# Fitting a helical minibinder to the sheet of an ester cyclase

The site on this ester cyclase from Actinomycetes is made mostly of β-strands, where aliphatic, aromatic and methionine side chains lie beside charged groups. A binder has to cover the nonpolar surface while leaving those charges either solvated or paired.

Target sequence: MSYDIHATAAEGDLVTVHATMHGRQTGPLVFYTESGAVDNAFPPTGASFAMTESHWFRMREGKIFEHWANRDDLGMARQLGWLPPSPRYLLRSMWLKRQAVREVRSGR

Starting minibinder, 80 residues: PSKETFFADMEALLNAIMEHVGNEPMREENVFLAAGIIRKFLEENPEFREKLERIIEKMKAAETPAEFERILEEVREVLQ

Structure prediction before any mutation:
Amino acid sequence: MSYDIHATAAEGDLVTVHATMHGRQTGPLVFYTESGAVDNAFPPTGASFAMTESHWFRMREGKIFEHWANRDDLGMARQLGWLPPSPRYLLRSMWLKRQAVREVRSGR
Amino acid sequence: PSKETFFADMEALLNAIMEHVGNEPMREENVFLAAGIIRKFLEENPEFREKLERIIEKMKAAETPAEFERILEEVREVLQ
């Protein structure tokens, strides 16, 4: 995983960074809801991706007060081969999700 | 709009990200983002590029969050 920073800017306490994240999915990816429940699970595909991102930081007293970002998540998902999923990939995803749910229950 | 103002803002952001990384589940992504920001800053500023050339090479070769975290500490020591 790496970031290629294209531009940065600052005005007052607001800092912005425009970048491309480069990565490769070599392992499973599990996503969680804000409450900590398992949302989705994506078995490894071995594919590489490049995803553009715009990050925004509001700084106060030397700390991050607020952070948000815009990411090309759909583009990343297509590059990784998540979309369109094959029937086999869907079954792998369901099994991975069940395993992740078991791990959440046993760990907490 | 000066180089010193931009650098101070980026240094504050890097320090805040490093503190944030220690307490967040998305630690790896934040470390690589911080590393990218520092590398770009160093590459754009010739007076730092020459002084920190070895650090920039370490950043290009690093493969793990732990390696980047150590390199960020080295940057902090040089820039203090």
């Amino acid at each position: 995983m790496s970031y290629d920073i294209h531009a940065t800017a600052a005005e007052g306490d607001l800092v912005t960074v425009h970048a491309t994240m480069h990565g490769r999915q070599t392992g499973p990816l599990v996503f969680y809801t804000e409450s900590g429940a398992v949302d989705n699970a994506f078995p490894p595909t071995g594919a590489s991706f490049a995803m553009t991102e715009s990050h925004w930081f509001r700084m106060r007293e030397g700390k991050i007060f607020e952070h948000w970002a815009n990411r090309d998540d759909l583009g990343m998902a297509r590059q990784l081969g998540w979309l369109p999923p094959s029937p086999r990939y869907l079954l792998r995803s369901m099994w991975l999700k069940r395993q992740a749910v078991r791990e959440v229950r046993s760990g907490r | 709009p000066s180089k010193e103002t931009f650098f101070a803002d980026m240094e504050a952001l890097l320090n805040a990200i490093m503190e944030h990384v220690g307490n967040e589940p998305m630690r790896e992504e934040n470390v690589f983002l911080a590393a990218g920001i520092i590398r770009k800053f160093l590459e754009e500023n010739p007076e730092f590029r020459e002084k920190l050339e070895r650090i920039i090479e370490k950043m290009k070769a690093a493969e793990t969050p732990a390696e980047f975290e150590r390199i960020l500490e080295e940057v902090r020591e040089v820039l203090q």

All structures and binding outcomes here are computed predictions, not measurements.

At the start, binder helix 1 sets Leu13, Ala16 and Ile17 against a patch formed by target Phe57, Met59, Lys63 and Ile64. Helix 2 lays Phe32, Leu33, Ile37 and Lys40 across target Met1, Tyr3, Ile5, Val17 and His55. Each variant is built on and compared with the baseline, the best design up to that point.

## Helix 1 near target Val15 and Met59

The D9T variant's predicted grip on the target is far tighter than before. Binder Asp9 only grazes target Ala10, whereas Thr9 rests on target Val15, a surface that plausibly suits a methyl group better than a carboxylate. The pose also shifts, so the benefit may not be wholly local: binder Thr5 reaches target Thr8 and Ala9, binder Glu11 meets target Gly62, and binder Ala16 and Ile17 lose their packing. This variant becomes the baseline.

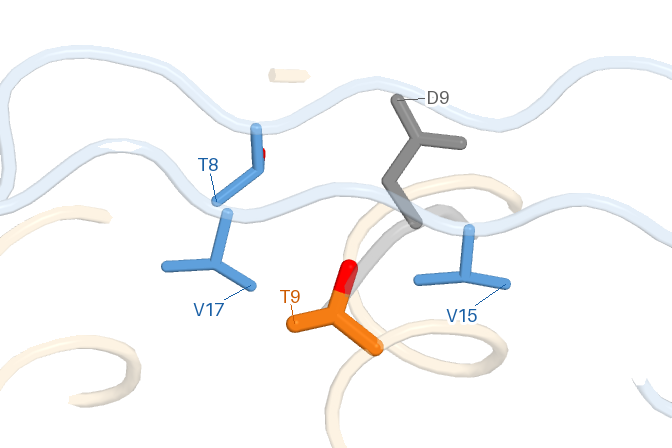
D9T with the old binder laid onto the new pose, showing the old side chain in gray, the new in orange, and target Thr8, Val15 and Val17 in blue. Dashes in these pictures mark polar contacts in a single prediction; the text goes by what most predictions agree on, which may be fewer bonds.

The E11Q variant loses predicted affinity and is set aside. Binder Glu11 lies against target Met59 and Gly62, but the neutral amide keeps only Gly62. Binder Thr9 also leaves target Val15, and a new contact between binder Glu29 and target Met21 apparently does not compensate.

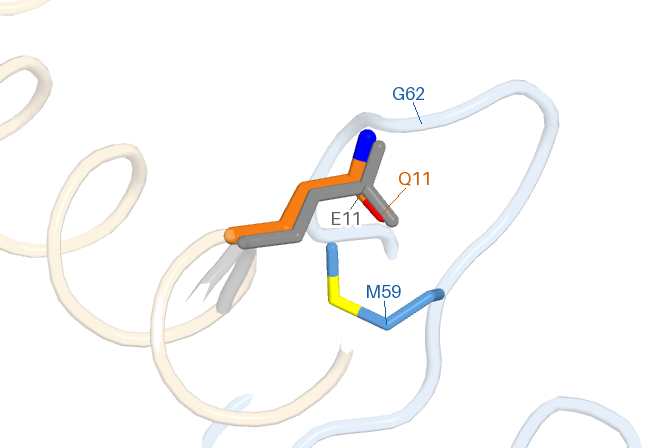
E11Q beside target Met59 and Gly62.

## Helix 2 over target Tyr3 and His55

With E19T and L33I, the complex is expected to form far less readily, so neither edit is kept. Binder Glu19 touches target Ile64, while the shorter Thr19 has no stable partner. Binder Ile33 retains leucine's contacts with target Tyr3 and His55. Either the lost contact or isoleucine's β-branched shape could be responsible.

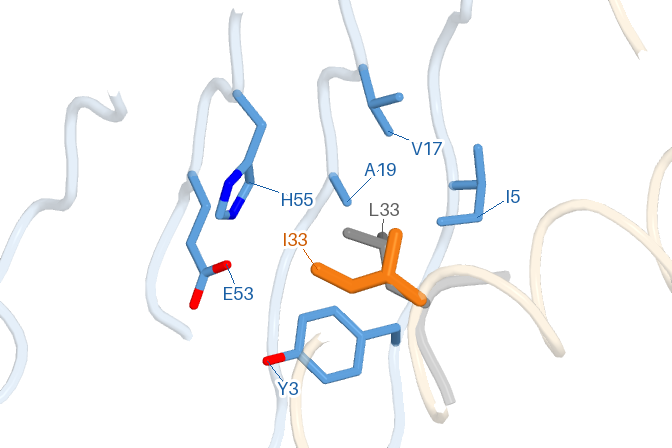
L33I among target Tyr3, Ile5, Val17, Ala19, Glu53 and His55.

For L33Y alone, the predicted effect on binding is strongly unfavorable, and leucine stays. Tyrosine adds target Ile5, Val17 and Ala19 to the existing contacts, but binder Glu29 loses its salt bridge to target Arg71 and binder Phe32 leaves target Met1. The larger ring seems to find room by displacing its neighbors.

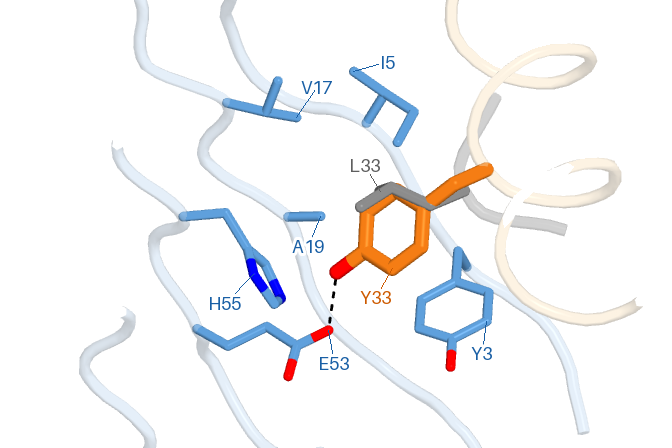
L33Y among target Tyr3, Ile5, Val17, Ala19, Glu53 and His55.

The computed binding call for F32V with K40R is essentially no change, and the baseline stands. Binder Val32 keeps target Tyr3 and exchanges Met1 for Ser2. Binder Arg40 still lies on target Ile5 and adds hydrogen bonds to the backbone of Ile5 and His6. These may be offset as binder Thr9 and Glu29 part from target Val15 and Arg71, respectively.

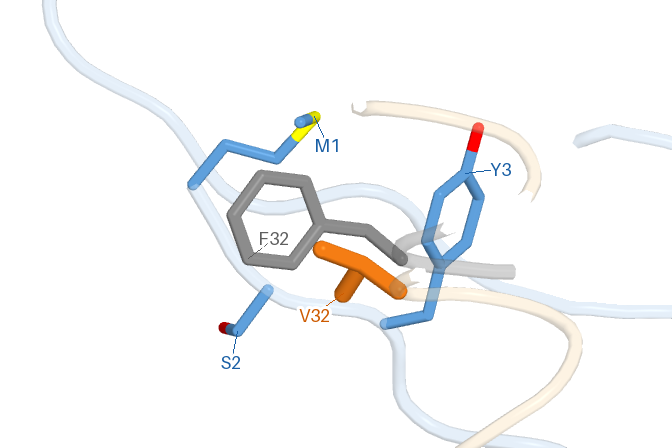
F32V beside target Met1, Ser2 and Tyr3.

With E11K and L33F, modelled engagement of the target wanes sharply, and both edits are dropped. Binder Lys11 reverses the charge and no longer holds target Met59 or Gly62. Binder Phe33 adds target Ile5 and Val17 to Tyr3 and His55. The ring may crowd the sheet, but its effect cannot be separated from the lysine's.

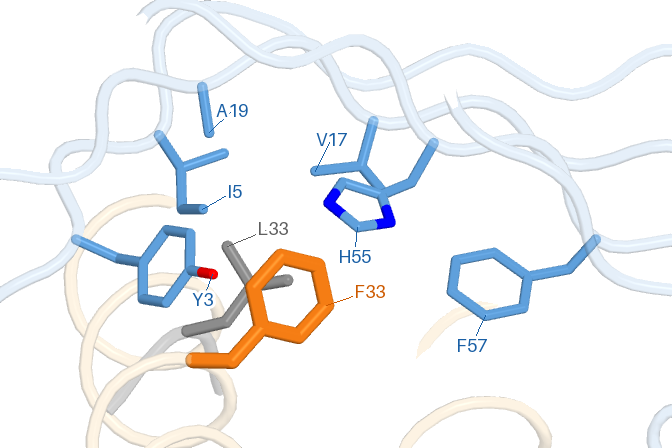
L33F among target Tyr3, Ile5, Val17, Ala19, His55 and Phe57.

## Helix 2 near target Glu53 and Arg71

With E29I and F41Y, the predicted grip is hardly tighter or looser, leaving the baseline in place. Binder Glu29 hydrogen-bonds to target Tyr3 and pairs with Arg71, but also sits near the like-charged target Glu53. Isoleucine keeps the packing against target Met1 and Tyr3 while shedding both attraction and repulsion, which may roughly cancel. Neither ring at binder position 41 makes lasting contact.

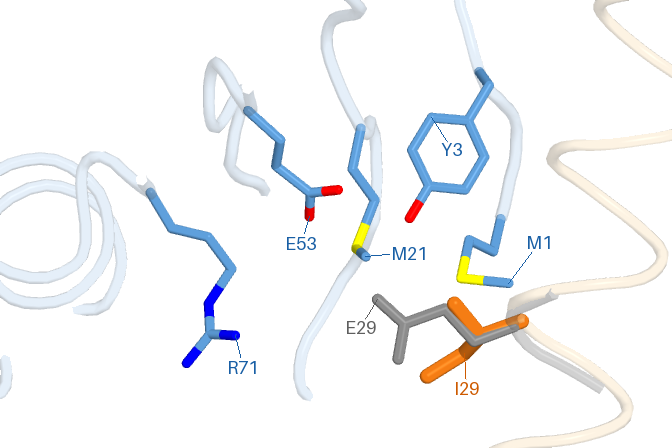
E29I beside target Met1, Tyr3, Met21, Glu53 and Arg71.

The N30D variant suffers a large loss of predicted affinity and is discarded. Binder Asn30 has no consistent target partner, and the variant cannot be placed reliably, so contacts do not explain the result.

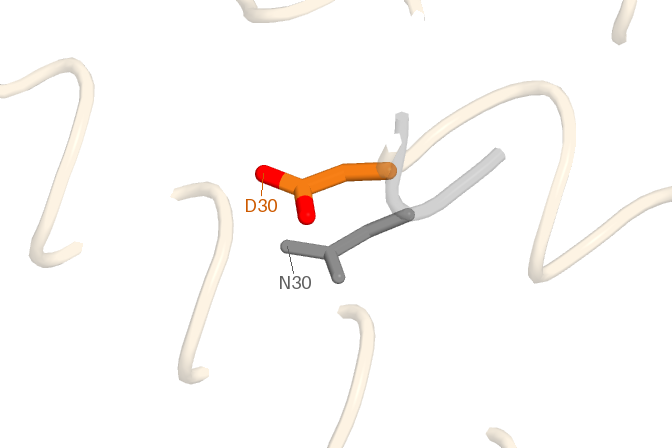
N30D, with no target residue close enough to be drawn.

## Both helices across the sheet

If the binder takes A8I and L33F, its complex is predicted to form far less readily, and the baseline holds. Binder Ala8 skims target Ala10 and Val15, while Ile8 settles against Val15. Binder Phe33 adds target Ile5, Val17 and Ala19, but neighboring binder Phe32 loses target Tyr3. This again suggests crowding by a ring, although Ile8 may contribute.

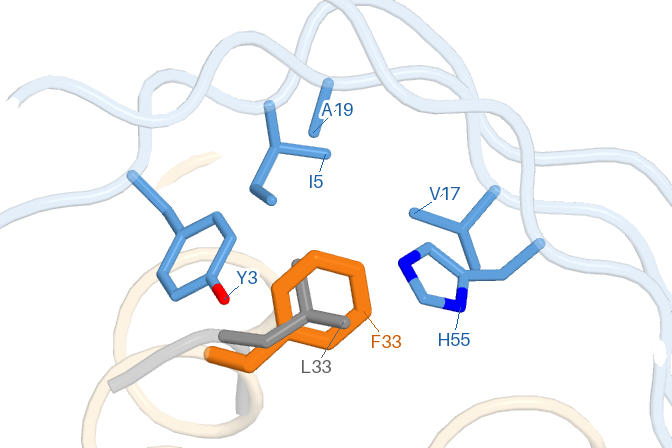
L33F among target Tyr3, Ile5, Val17, Ala19 and His55.

The computed effect of N15W with I37N is strongly unfavorable, and neither is retained. In the baseline, binder Asn15 hydrogen-bonds to the backbone of target Gly62 and lies against Lys63 and Ile64, while binder Ile37 covers target Ile5 and Val17. The variant has no dependable pose. A bulky indole at the first site or a polar amide at the second could be the cause.

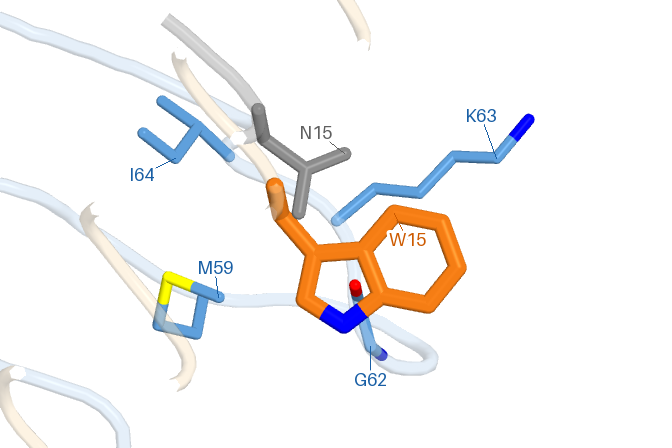
N15W beside target Met59, Gly62, Lys63 and Ile64.

For E29D with I37V, the predicted call is no real change, so the baseline remains. Binder Asp29 keeps only target Met1, and binder Val37 keeps target Ile5 but not Val17. Binder Thr9 gains target Thr8. Both shorter side chains appear tolerable, at least together.

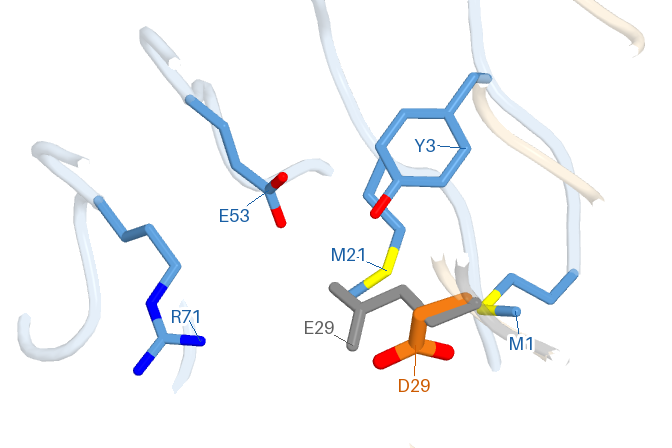
E29D beside target Met1, Tyr3, Met21, Glu53 and Arg71.

With A16L and I37V, modelled engagement intensifies. Binder Ala16 scarcely reaches target Phe57 and Ile64, whereas Leu16 packs against both and against His67. Binder Val37 again gives up target Val17. Elsewhere, binder Thr9 moves from target Val15 to Thr8, and binder Glu29 gains target Met21. Leucine plausibly fills a nonpolar gap, but neither edit is tested alone, so the gain belongs to the pair. Both enter the baseline.

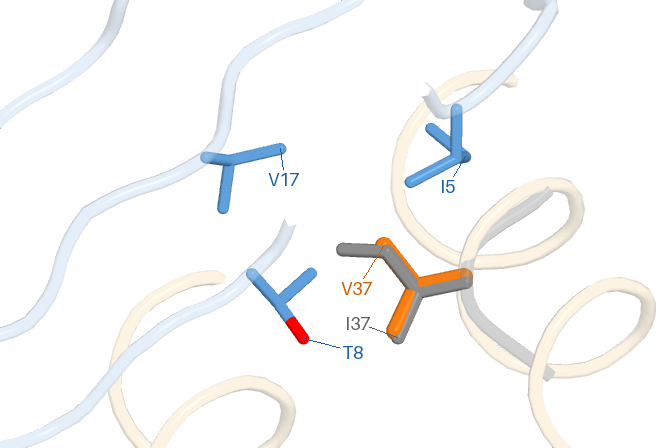
I37V beside target Ile5, Thr8 and Val17.

## Around target Gly62, Lys63 and Ile64

With N15R and K40E, the predicted grip is far looser, and the pair is rejected. Binder Arg15 keeps target Ile64 but loses Lys63 and the hydrogen bond to Gly62. Binder Glu40 loses lysine's contact with target Ile5, and the binder adopts a different pose. Repulsion between the arginine and target Lys63 is one possible contributor.

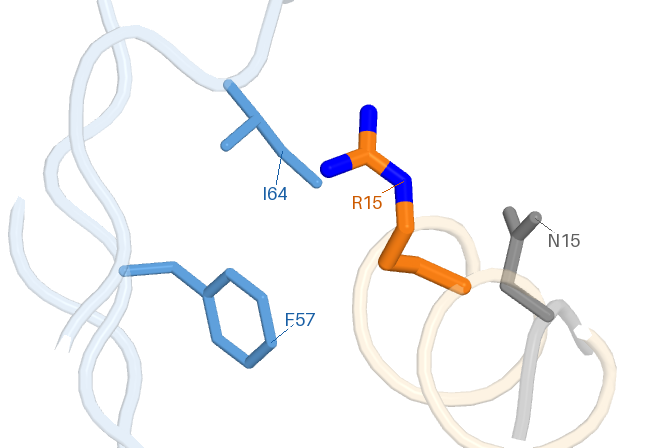
N15R near target Phe57 and Ile64, with the old binder laid onto the new pose.

The N15E variant roughly keeps its predicted affinity and does not replace the baseline. Binder Glu15 still lies against target Lys63 and Ile64, trading the backbone hydrogen bond to Gly62 for a salt bridge with Lys63. Binder Glu11 loses target Met59. One polar interaction seems able to stand in for the other.

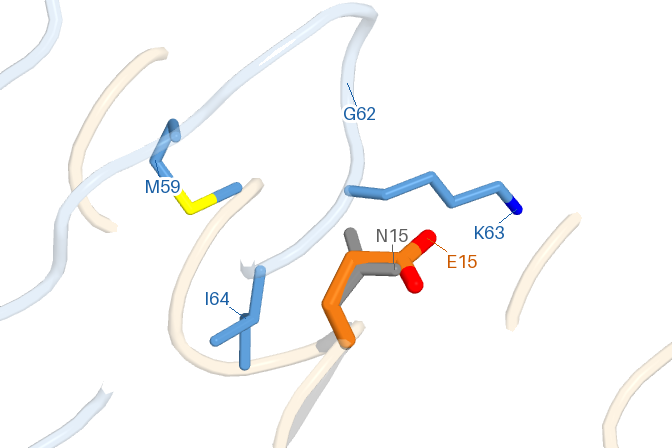
N15E beside target Met59, Gly62, Lys63 and Ile64.

After E11G and L33I, the complex is expected to form less readily, so the baseline is unchanged. Binder Gly11 loses target Gly62 and only brushes Met59, while binder Ile33 holds target Tyr3 without His55. Glycine may also weaken the helix, but either edit could account for the loss.

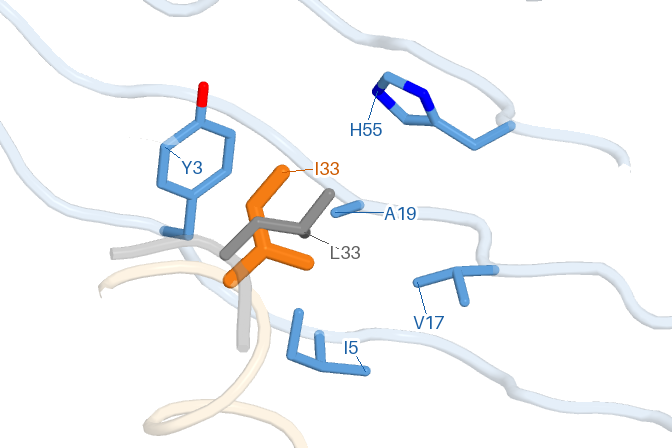
L33I among target Tyr3, Ile5, Val17, Ala19 and His55.

## Helix 1 over target Phe57

The predicted effect of L13W is strongly unfavorable, and leucine is retained. Binder Leu13 contacts target Phe57, while tryptophan extends to Val17 and His55 as well. Binder Leu33 then loses target His55, and binder Glu29 loses target Met21 and Arg71. The indole probably intrudes on space used by helix 2.

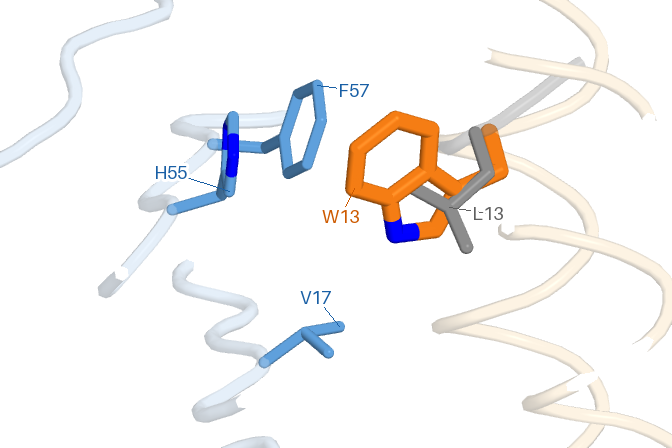
L13W beside target Val17, His55 and Phe57.

The computed call for A12F is a large loss, and alanine stays. Binder Ala12 nestles against target Phe57 and Met59, whereas the variant yields no trustworthy placement. Where a methyl group already reaches the sheet, there is probably no room for a phenyl ring.

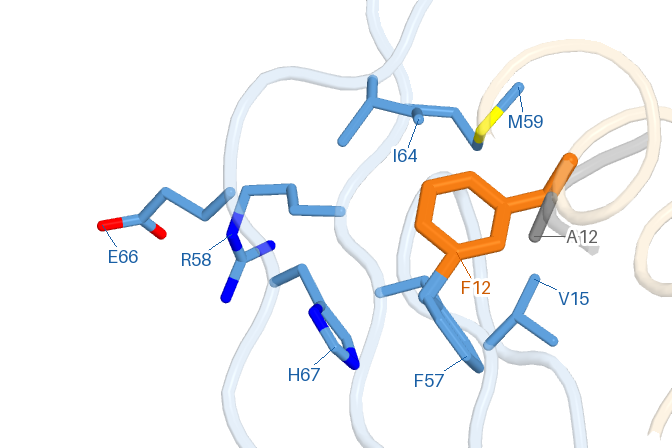
A12F among target residues including Val15, Phe57, Met59, Ile64 and His67.

## The whole interface

The best design carries D9T, A16L and I37V. It is predicted to bind far better than the start, with a confidently modelled interface.

Final sequence: PSKETFFATMEALLNLIMEHVGNEPMREENVFLAAGVIRKFLEENPEFREKLERIIEKMKAAETPAEFERILEEVREVLQ

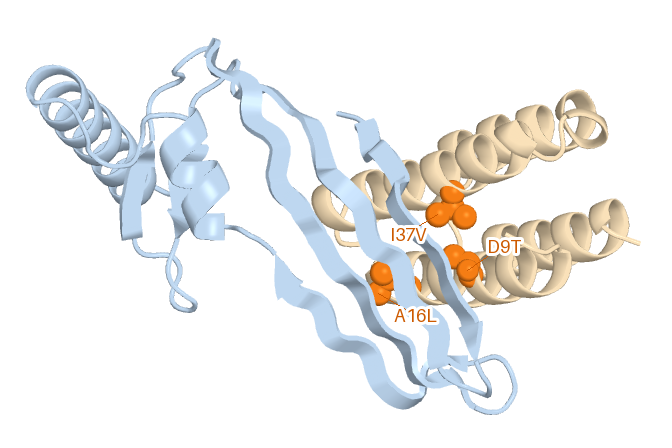
The final complex, with the target in pale blue, the binder in pale orange and side chains that differ from the start as orange spheres.

On binder helix 1, the predictions favor threonine over aspartate at position 9, and a small Ala12 with aliphatic Leu13 and Leu16 around target Phe57. They prefer binder Glu11 beside target Met59 and Gly62. Binder position 15 accepts asparagine or glutamate, each of which finds a polar partner.

On helix 2, they favor Leu33 over target Tyr3 and His55, since every variant replacing it fares worse, although only tyrosine is tested alone. Binder position 37 suits an aliphatic side chain against target Ile5, with valine accompanying Leu16 in the best design. Positions 29, 32 and 40 tolerate some substitutions in the pairs tried.

The predictions argue against aromatic rings at binder positions 12, 13 and 33, aspartate at 30, and the pairs N15W with I37N and N15R with K40E. Overall, they favor side chains that fill the available space while leaving their neighbors seated on the sheet.